Edits to a nanobody modelled against a bacterial amidohydrolase

The surface covered by the nanobody was a patch of helices, strands and loops on a bacterial amidohydrolase, where aromatic and small nonpolar side chains lay among acidic ones. All structures and effects on binding described here were computed, not measured.

Target sequence: MPTPSHAPTVDTHVHAGLTKYEPVESLIDQMGHHGVDHAVLVQHMGMFDNDYLIDCARRHPGRFAIACLVNPEDPHATATLEAIVGTHPAVQGIRLYLADLFAGIPGAIALWDKANDLGLNITMAGTLAHLASGEMVATVRRFTKARLHVEHLSHPNPREDAPYPTYQRALALSAFDNTVLKVSGFYSFTTSPWSPYFDTLRFVDMALKAYGPERMMWGSDFPPVSGREGYGNAITFGRTHIPIADSHLRSALMGGTAMKYWKFDTTA

Starting nanobody sequence: QVQLVESGGALVQPGGSLRLSCAASGFISSDDVYRWYRQAPGKEREWVAGMASRNSRRSYEDSVKGRFTISRDDARNTVYLQMNSLKPEDTAVYYCNVLSGGDYWGQGTQVTVSS

The predicted pose of the binder on its target:
């Protein structure tokens, strides 16, 4: 019988940079200290030059995949995306903003169409209100070739009254095969002054019922997490406090699910 | 608890201008999406214009491009639709929509373009 204890651990939401955030070496130190095998480097807002992240993947073969960023105001945005994807096999996704799509911005629509045609991972930056909207259902139905990553547990609002009808509408996106949930960013929706963020388990329980661990993937949101609960507490929450009794399903959350969407052995 | 109040709808002759206002009472954030819709008698509600708050990017339905302008006054928490060169086919109830912490709709304001 194979042993499940060798399943990879993947951090699906991290940032690195030279002018914002920290150099990738800071992330690699955290990954080494906490036994994280792979990470998805997500380009940060406003940075349309993806060369540093591509260089990070080149210098650390087998460690990284990349979600790039493209300026929707670029009149050649779709050609730019295609060129970036062609630069290195680690580039397997794009971060796209739901607000631009819902405002009807032509360059944003074109990037969504192009990312869908390429079958990319789309990590969706937005809010609970965006995810709970009728436009979001239309979006999921339209972009079926892409793989749509919902960020930060769908951004539950800790002030919404039970039974959380807005959060329930956002979680209904789980009914579509092209969605997957990032389990990250707990500091942004906790009301607890310190970790473990047990108050968030009411939302985690709802997300587990909607998506299941085989459609959920842990992420730290490093480096912002360092100013909050810290990397170690964030990964401990995923490893031990999220209520998954089956060790194979917990391994899915902590890396197995991510391996279905991101390829880390991408040496050319 | 965002409440939206549209105003500025009127009867106007073809070629005239109107400015619709949508006053918001409550939070407005950089992630907000502002939209104008309209519904003519016997027709489905249709999108007219949109604006993403973070970057002030704007977009328009083809039939209103160059004639209509969506804008926002941060100080007044108000979204506008400036409508120029109005045509009879612009006759509709115009609705303001704000996607901000929730999906909020105004009750609408009637625009009638008729000689």
């Amino acid at each position: 019988m194979p042993t499940p204890s060798h399943a990879p651990t993947v951090d699906t939401h991290v940032h690195a940079g030279l002018t914002k955030y920290e150099p990738v070496e800071s992330l690699i130190d955290q990954m080494g200290h906490h036994g994280v095998d792979h990470a998805v480097l997500v380009q940060h807002m406003g940075m349309f030059d993806n060369d540093y992240l591509i260089d990070c993947a080149r210098r650390h073969p087998g460690r990284f995949a990349i979600a790039c960023l493209v300026n929707p105001e670029d009149p050649h945005a779709t050609a730019t995306l295609e060129a970036i994807v062609g630069t290195h096999p680690a580039v397997q996704g794009i971060r796209l903003y739901l607000a631009d799509l819902f405002a009807g911005i032509p360059g944003a629509i074109a990037l969504w169409d192009k990312a869908n045609d390429l079958g990319l991972n789309i990590t969706m930056a937005g809010t609970l209100a965006h995810l709970a909207s009728g436009e979001m259902v239309a979006t999921v139905r339209r972009f079926t070739k892409a793989r749509l990553h919902v960020e930060h547990l769908s951004h539950p609002n800790p002030r919404e009254d039970a039974p959380y009808p807005t959060y329930q509408r956002a979680l209904a996106l789980s009914a579509f095969d092209n969605t997957v949930l990032k389990v990250s960013g707990f500091y942004s929706f906790t009301t607890s002054p310190w970790s473990p963020y047990f108050d968030t388990l009411r939302f985690v329980d709802m997300a587990l019922k909607a998506y299941g661990p085989e459609r959920m993937m842990w992420g730290s949101d490093f480096p912002p997490v360092s100013g909050r609960e810290g990397y170690g507490n964030a990964i401990t929450f995923g490893r031990t406090h999220i209520p998954i009794a089956d060790s194979h399903l917990r391994s899915a959350l902590m890396g197995g699910t991510a391996m279905k969407y991101w390829k880390f052995d991408t040496t050319a | 608890q965002v409440q939206l109040v549209e105003s500025g709808g009127a009867l106007v002759q073809p070629g005239g201008s109107l400015r619709l206002s949508c006053a918001a009472s409550g939070f407005i954030s950089s992630d907000d999406v502002y939209r104008w819709y309209r519904q003519a008698p016997g027709k489905e509600r249709e999108w007219v214009a949109g604006m993403a708050s973070r970057n002030s990017r704007r977009s328009y339905e083809d039939s209103v491009k160059g004639r209509f302008t969506i804008s926002r006054d941060d100080a007044r928490n108000t979204v506008y639709l400036q409508m120029n060169s109005l045509k009879p086919e612009d006759t509709a109830v115009y609705y303001c929509n704000v996607l901000s912490g929730g999906d909020y709709w105004g009750q609408g304001t009637q625009v009638t373009v008729s000689s």

Numbering ran sequentially along each chain, without an antibody scheme. In the starting model, the binder's V33 lay against target A99, F102 and A103, and its L99 against F102, A129, H130 and S133. Binder R35 formed a salt bridge with target E135, and R57 with E73 and D100. Each mutant was made from, and compared with, the best design up to that point, called the baseline.

S30M was predicted to come out level with the baseline and was not kept. Neither serine nor methionine at this CDR1 position touched the target steadily, so the added nonpolar surface apparently went unused.

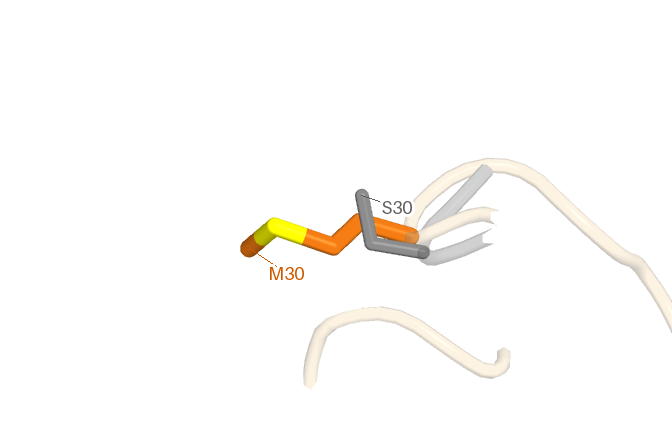
S30M, with no target residue near enough to draw; close-ups show old side chains in gray, new ones in orange and target residues in blue. Only one of the repeated predictions is pictured each time, with dashes for its possible hydrogen bonds; only those that persist from model to model count as bonds in the text.

With S59K/L99F, the modelled interaction suffered severely, and no reliable pose emerged. In CDR2, S59 had hydrogen-bonded to the backbone of target G104 and rested on I105, while L99 in CDR3 had lain against F102. Either larger replacement might have crowded its site.

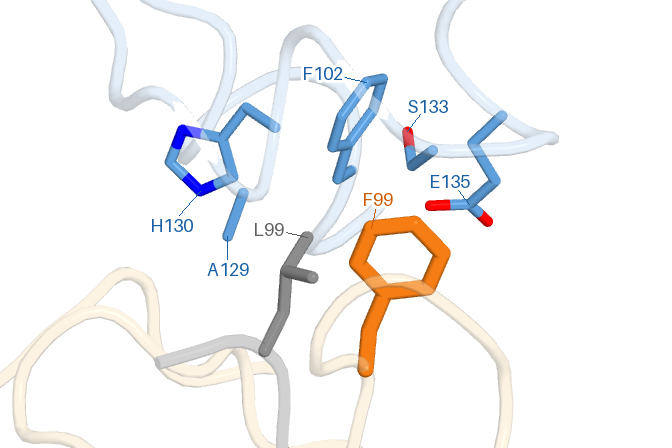
L99F beside target F102, A129, H130, S133 and E135.

For R54D, binding was expected to be far weaker than the baseline's, and the complex could not be modelled with confidence. The CDR2 arginine had packed on target Y97. A short, negatively charged aspartate probably made a poor substitute for its long hydrocarbon stem against that ring.

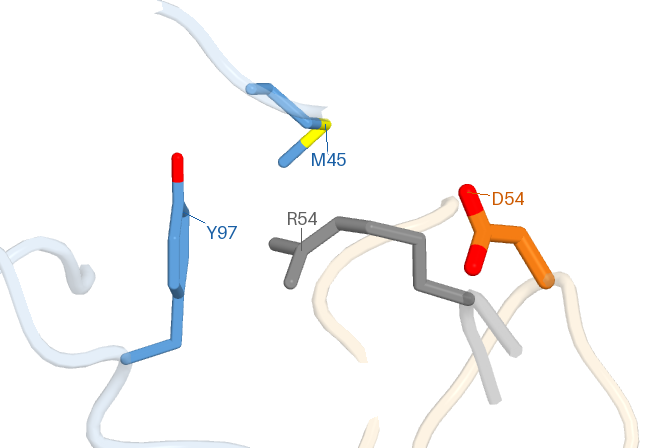
R54D beside target M45 and Y97.

R57Y/G102W was predicted to be a much weaker binder, again without a trustworthy pose. Tyrosine could not reproduce the salt bridges from R57 to target E73 and D100, a plausible cause. However, the bulky tryptophan in CDR3, where glycine had only grazed target A129, might also have contributed.

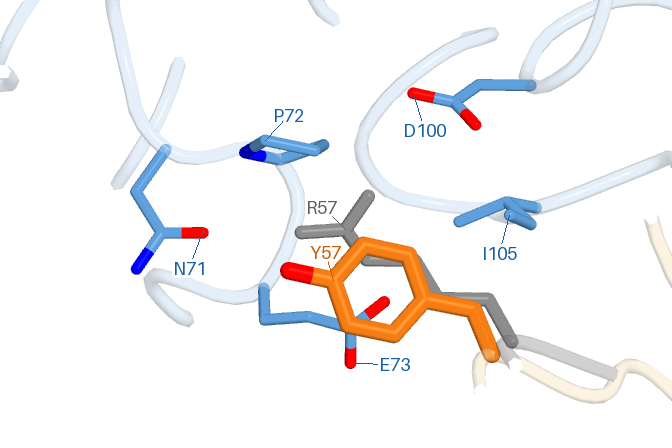
R57Y beside target N71, P72, E73, D100 and I105.

The binder bearing I28T was predicted to stick better and became the baseline. Neither residue at this CDR1 position made steady contact with the target, so the contacts did not explain the gain.

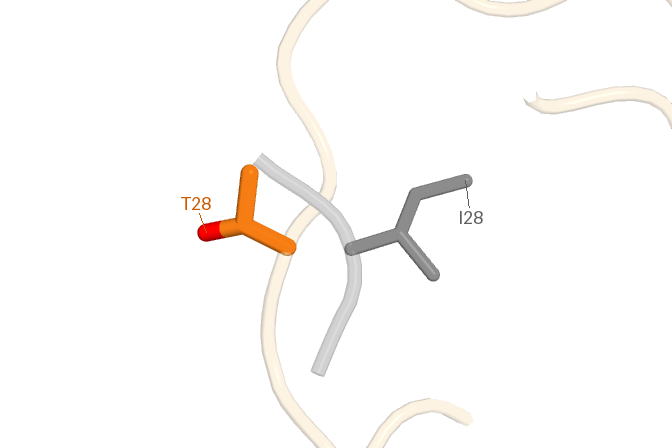
I28T, with no target residue near enough to draw.

D31F came out far behind the baseline in the prediction. In CDR1, aspartate had packed on target T127 and made a backbone hydrogen bond to H130. Phenylalanine kept both and added Y97, A125 and G126, while binder L99 lost touch with S133. This broader packing offered no evident reason for so large a setback.

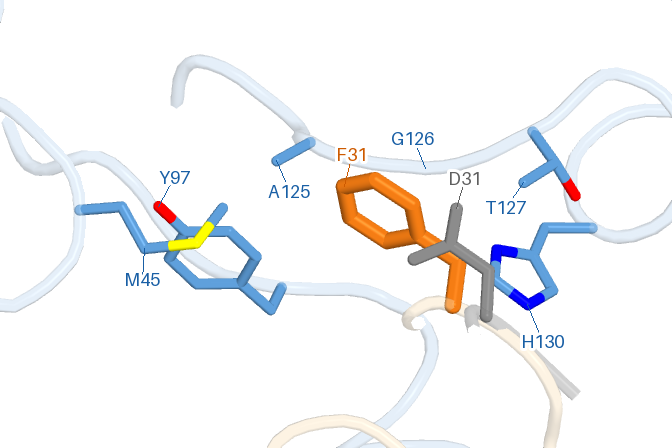
D31F beside target M45, Y97, A125, G126, T127 and H130.

The computed interaction benefited from R58T/G101T, and both edits were carried forward. Before and after, position 58 in CDR2 only brushed target I105, and position 101 in CDR3 only brushed A129. The contacts gave no explanation, and neither edit could be credited alone.

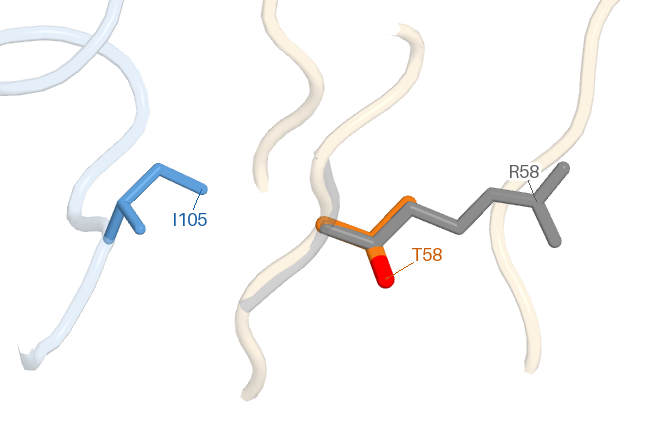
R58T beside target I105.

For V33P/T58S, much weaker binding was expected, and no dependable pose was found. V33 in CDR1 had occupied the nonpolar patch of target A99, F102 and A103, whereas T58 was peripheral. Proline, which constrains the backbone and lacks valine's branch, was the likelier culprit, though it was not tested alone.

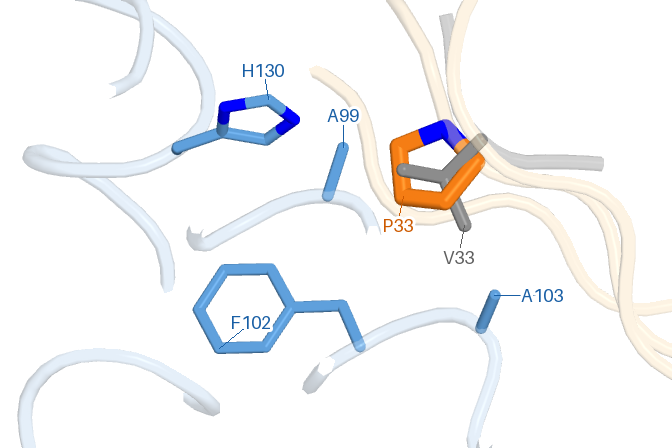
V33P beside target A99, F102, A103 and H130.

S30D/D31F/R54L/N55G was a stronger binder in the model and became the baseline. F31 again covered target Y97, A125, G126 and T127 and kept the backbone bond to H130, but now also reached M45, which D30 grazed. L54 packed on M45 and Y97, where arginine had by then engaged only M45. G55 gave up asparagine's hydrogen bond to target D100, against which binder A52 now settled. Binder D103 no longer sat near the like-charged E135, and L99 again left S133. Since D31F alone had fared badly, its value seemed to depend on the accompanying edits, perhaps because F31 and L54 formed a shared nonpolar surface over M45 and Y97.

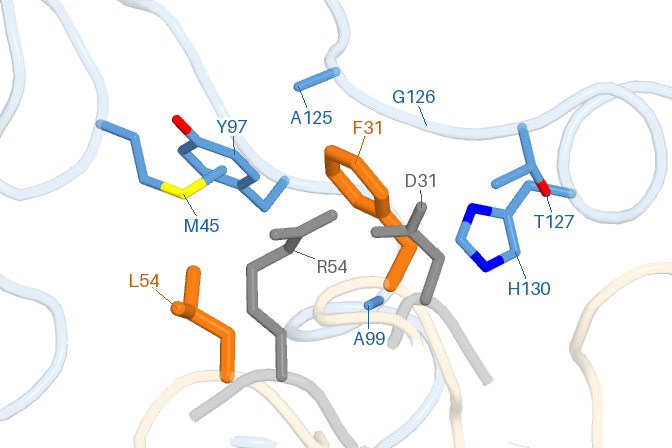
D31F and R54L beside target M45, Y97, A99, A125, G126, T127 and H130.

The binder bearing V33T/R35S/S59N/L99W was predicted to stick far worse and could not be placed confidently. These edits put a hydroxyl into the nonpolar site of V33, removed the bonds from R35 to target E135 and the F102 backbone, and enlarged the side chains facing target G104 and H130. Any of these could have been responsible.

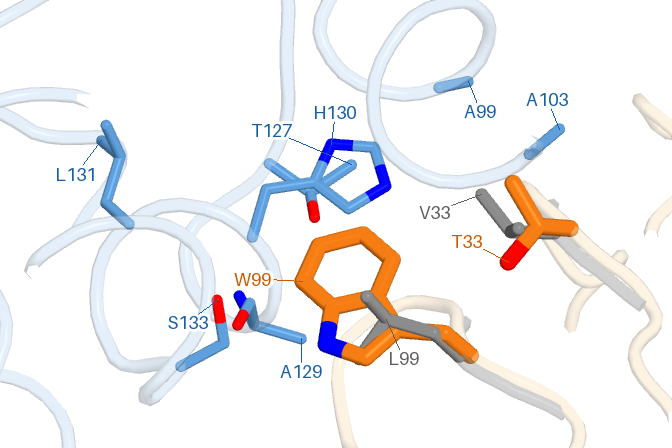
L99W and V33T, laid onto the earlier design's pose, beside target A99, A103, T127, A129, H130, L131 and S133.

V33M/R57K fell far behind the baseline in the computation, with no convincing pose. Methionine may have been too long for the valine site. Lysine kept the positive charge but lacked the flat guanidinium group of R57, which had paired with target E73 and D100 while the side chain packed on P72 and I105. The two effects could not be separated.

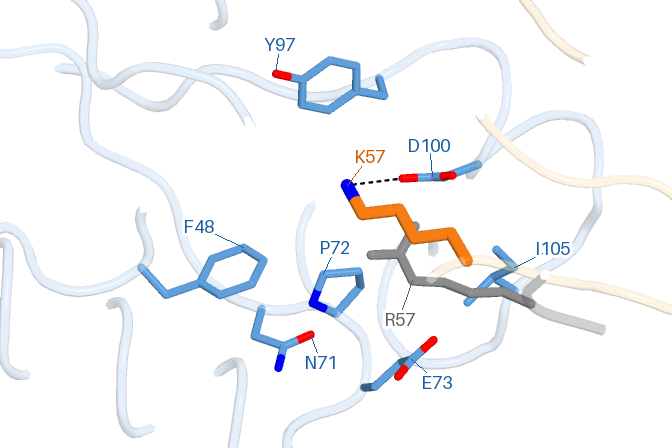
R57K beside target F48, N71, P72, E73, Y97, D100 and I105.

The predicted interaction benefited from L54M/S59G, which became the baseline. Methionine packed on target M45 and Y97, as leucine had. Glycine lost the serine's hydrogen bond and only skimmed target A103 through P106, but framework W47 of the binder now packed on G104. Removing the side chain may have let that loop approach the framework.

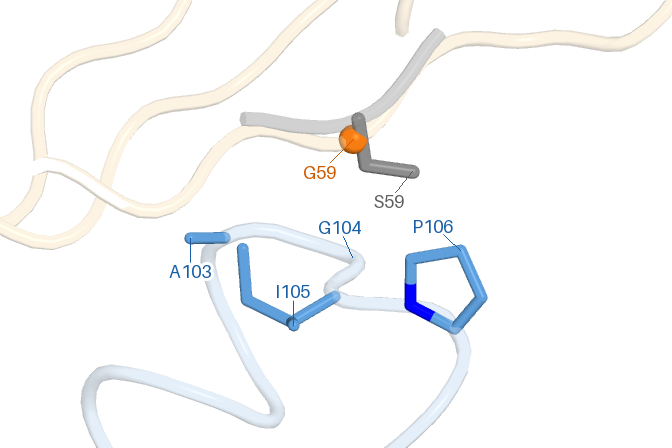
S59G beside target A103, G104, I105 and P106.

For M54L/T101S, binding was expected to be on par with the baseline's, which was retained. Leucine held target M45 but not Y97, and serine grazed A129 as threonine had. That leucine could return at little apparent cost suggested that S59G had supplied the preceding gain, although T101S clouded the comparison.

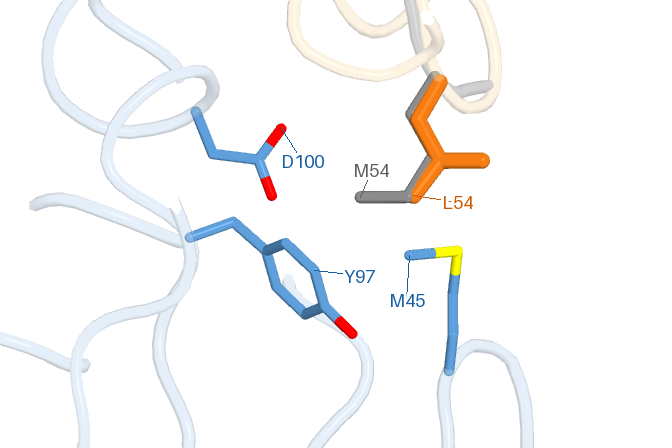
M54L beside target M45, Y97 and D100.

G102Y was predicted to be an equally effective binder and was not adopted. Like glycine, tyrosine made only glancing contact with target A129. This tolerance of a large ring suggested that R57Y had been the more harmful half of R57Y/G102W.

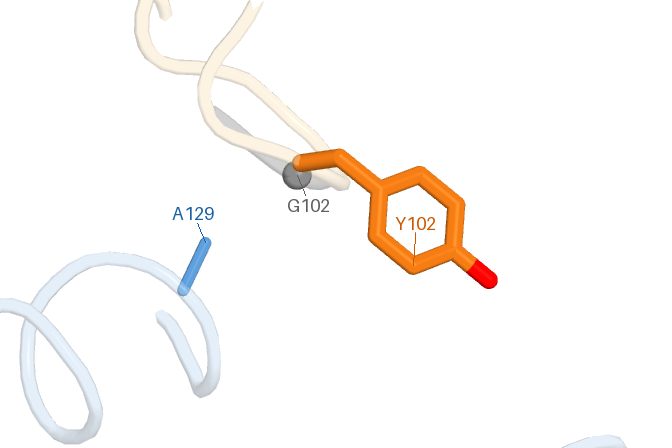
G102Y beside target A129.

The binder bearing F31L/G50S/L99M/S100R stuck far worse in the model. L31 preserved the contacts with target Y97, T127 and H130 and added G126, S50 pressed on A103, and position 100 stayed marginal. M99, however, lost target A129, and binder W47 lost G104. Those losses might have mattered, but no single edit could be blamed.

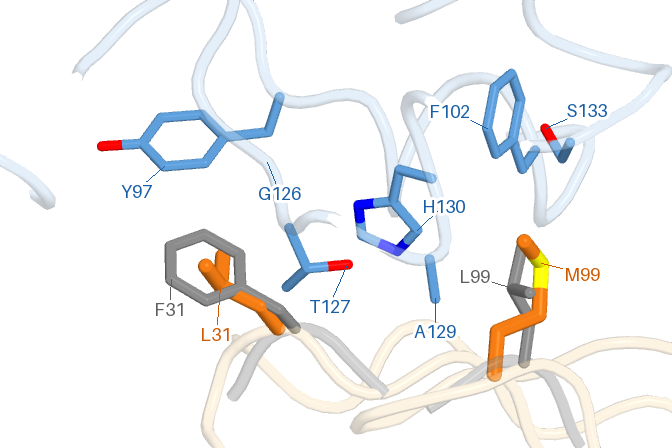
F31L and L99M beside target Y97, F102, G126, T127, A129, H130 and S133.

M54S/R57I was predicted to come out far behind the baseline. Serine made no steady contact where methionine had covered target M45 and Y97. Isoleucine still touched E73 and I105 but lost P72 and the salt bridge to D100. Both changes plausibly contributed.

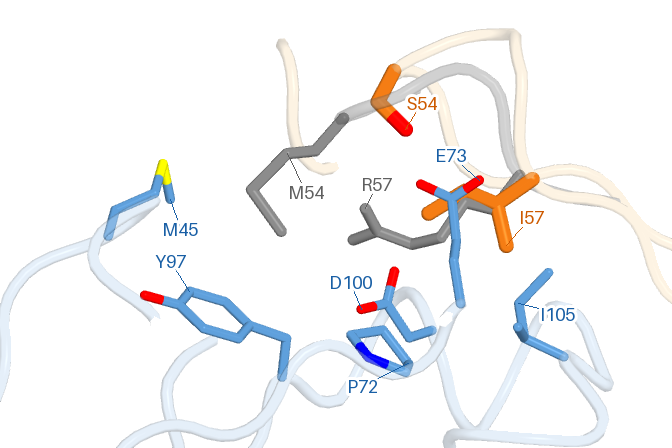
R57I and M54S beside target M45, P72, E73, Y97, D100 and I105.

The best design overall carried I28T/S30D/D31F/R54M/N55G/R58T/S59G/G101T. It had a confidently modelled interface and was predicted to bind far better than the starting nanobody.

Final nanobody sequence: QVQLVESGGALVQPGGSLRLSCAASGFTSDFDVYRWYRQAPGKEREWVAGMASMGSRTGYEDSVKGRFTISRDDARNTVYLQMNSLKPEDTAVYYCNVLSTGDYWGQGTQVTVSS

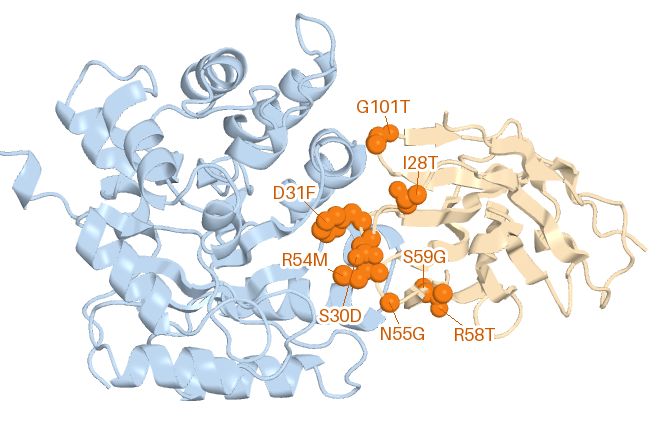
The final complex, with the target in pale blue, the binder in pale orange and side chains that differ from the start as orange spheres.

The predictions favored a binder that covered the nonpolar patch around target F102 with medium-sized, branched side chains, V33 and L99, flanked by arginines, R35 toward target E135 and R57 toward D100. Every mutant that altered one of these four was predicted to bind far worse, although each carried other edits too. Over target M45 and Y97, the models favored methionine or leucine at binder position 54, with F31 helpful only in the company of neighboring edits. Beside target G104, they favored glycine at 59, with framework W47 and CDR2 A52 adding packing on G104 and on A99 and D100, respectively. They argued against short polar or acidic residues at 54, larger side chains at 59 or 99, and replacing R57, while extra bulk at 30 or 102 brought no predicted benefit.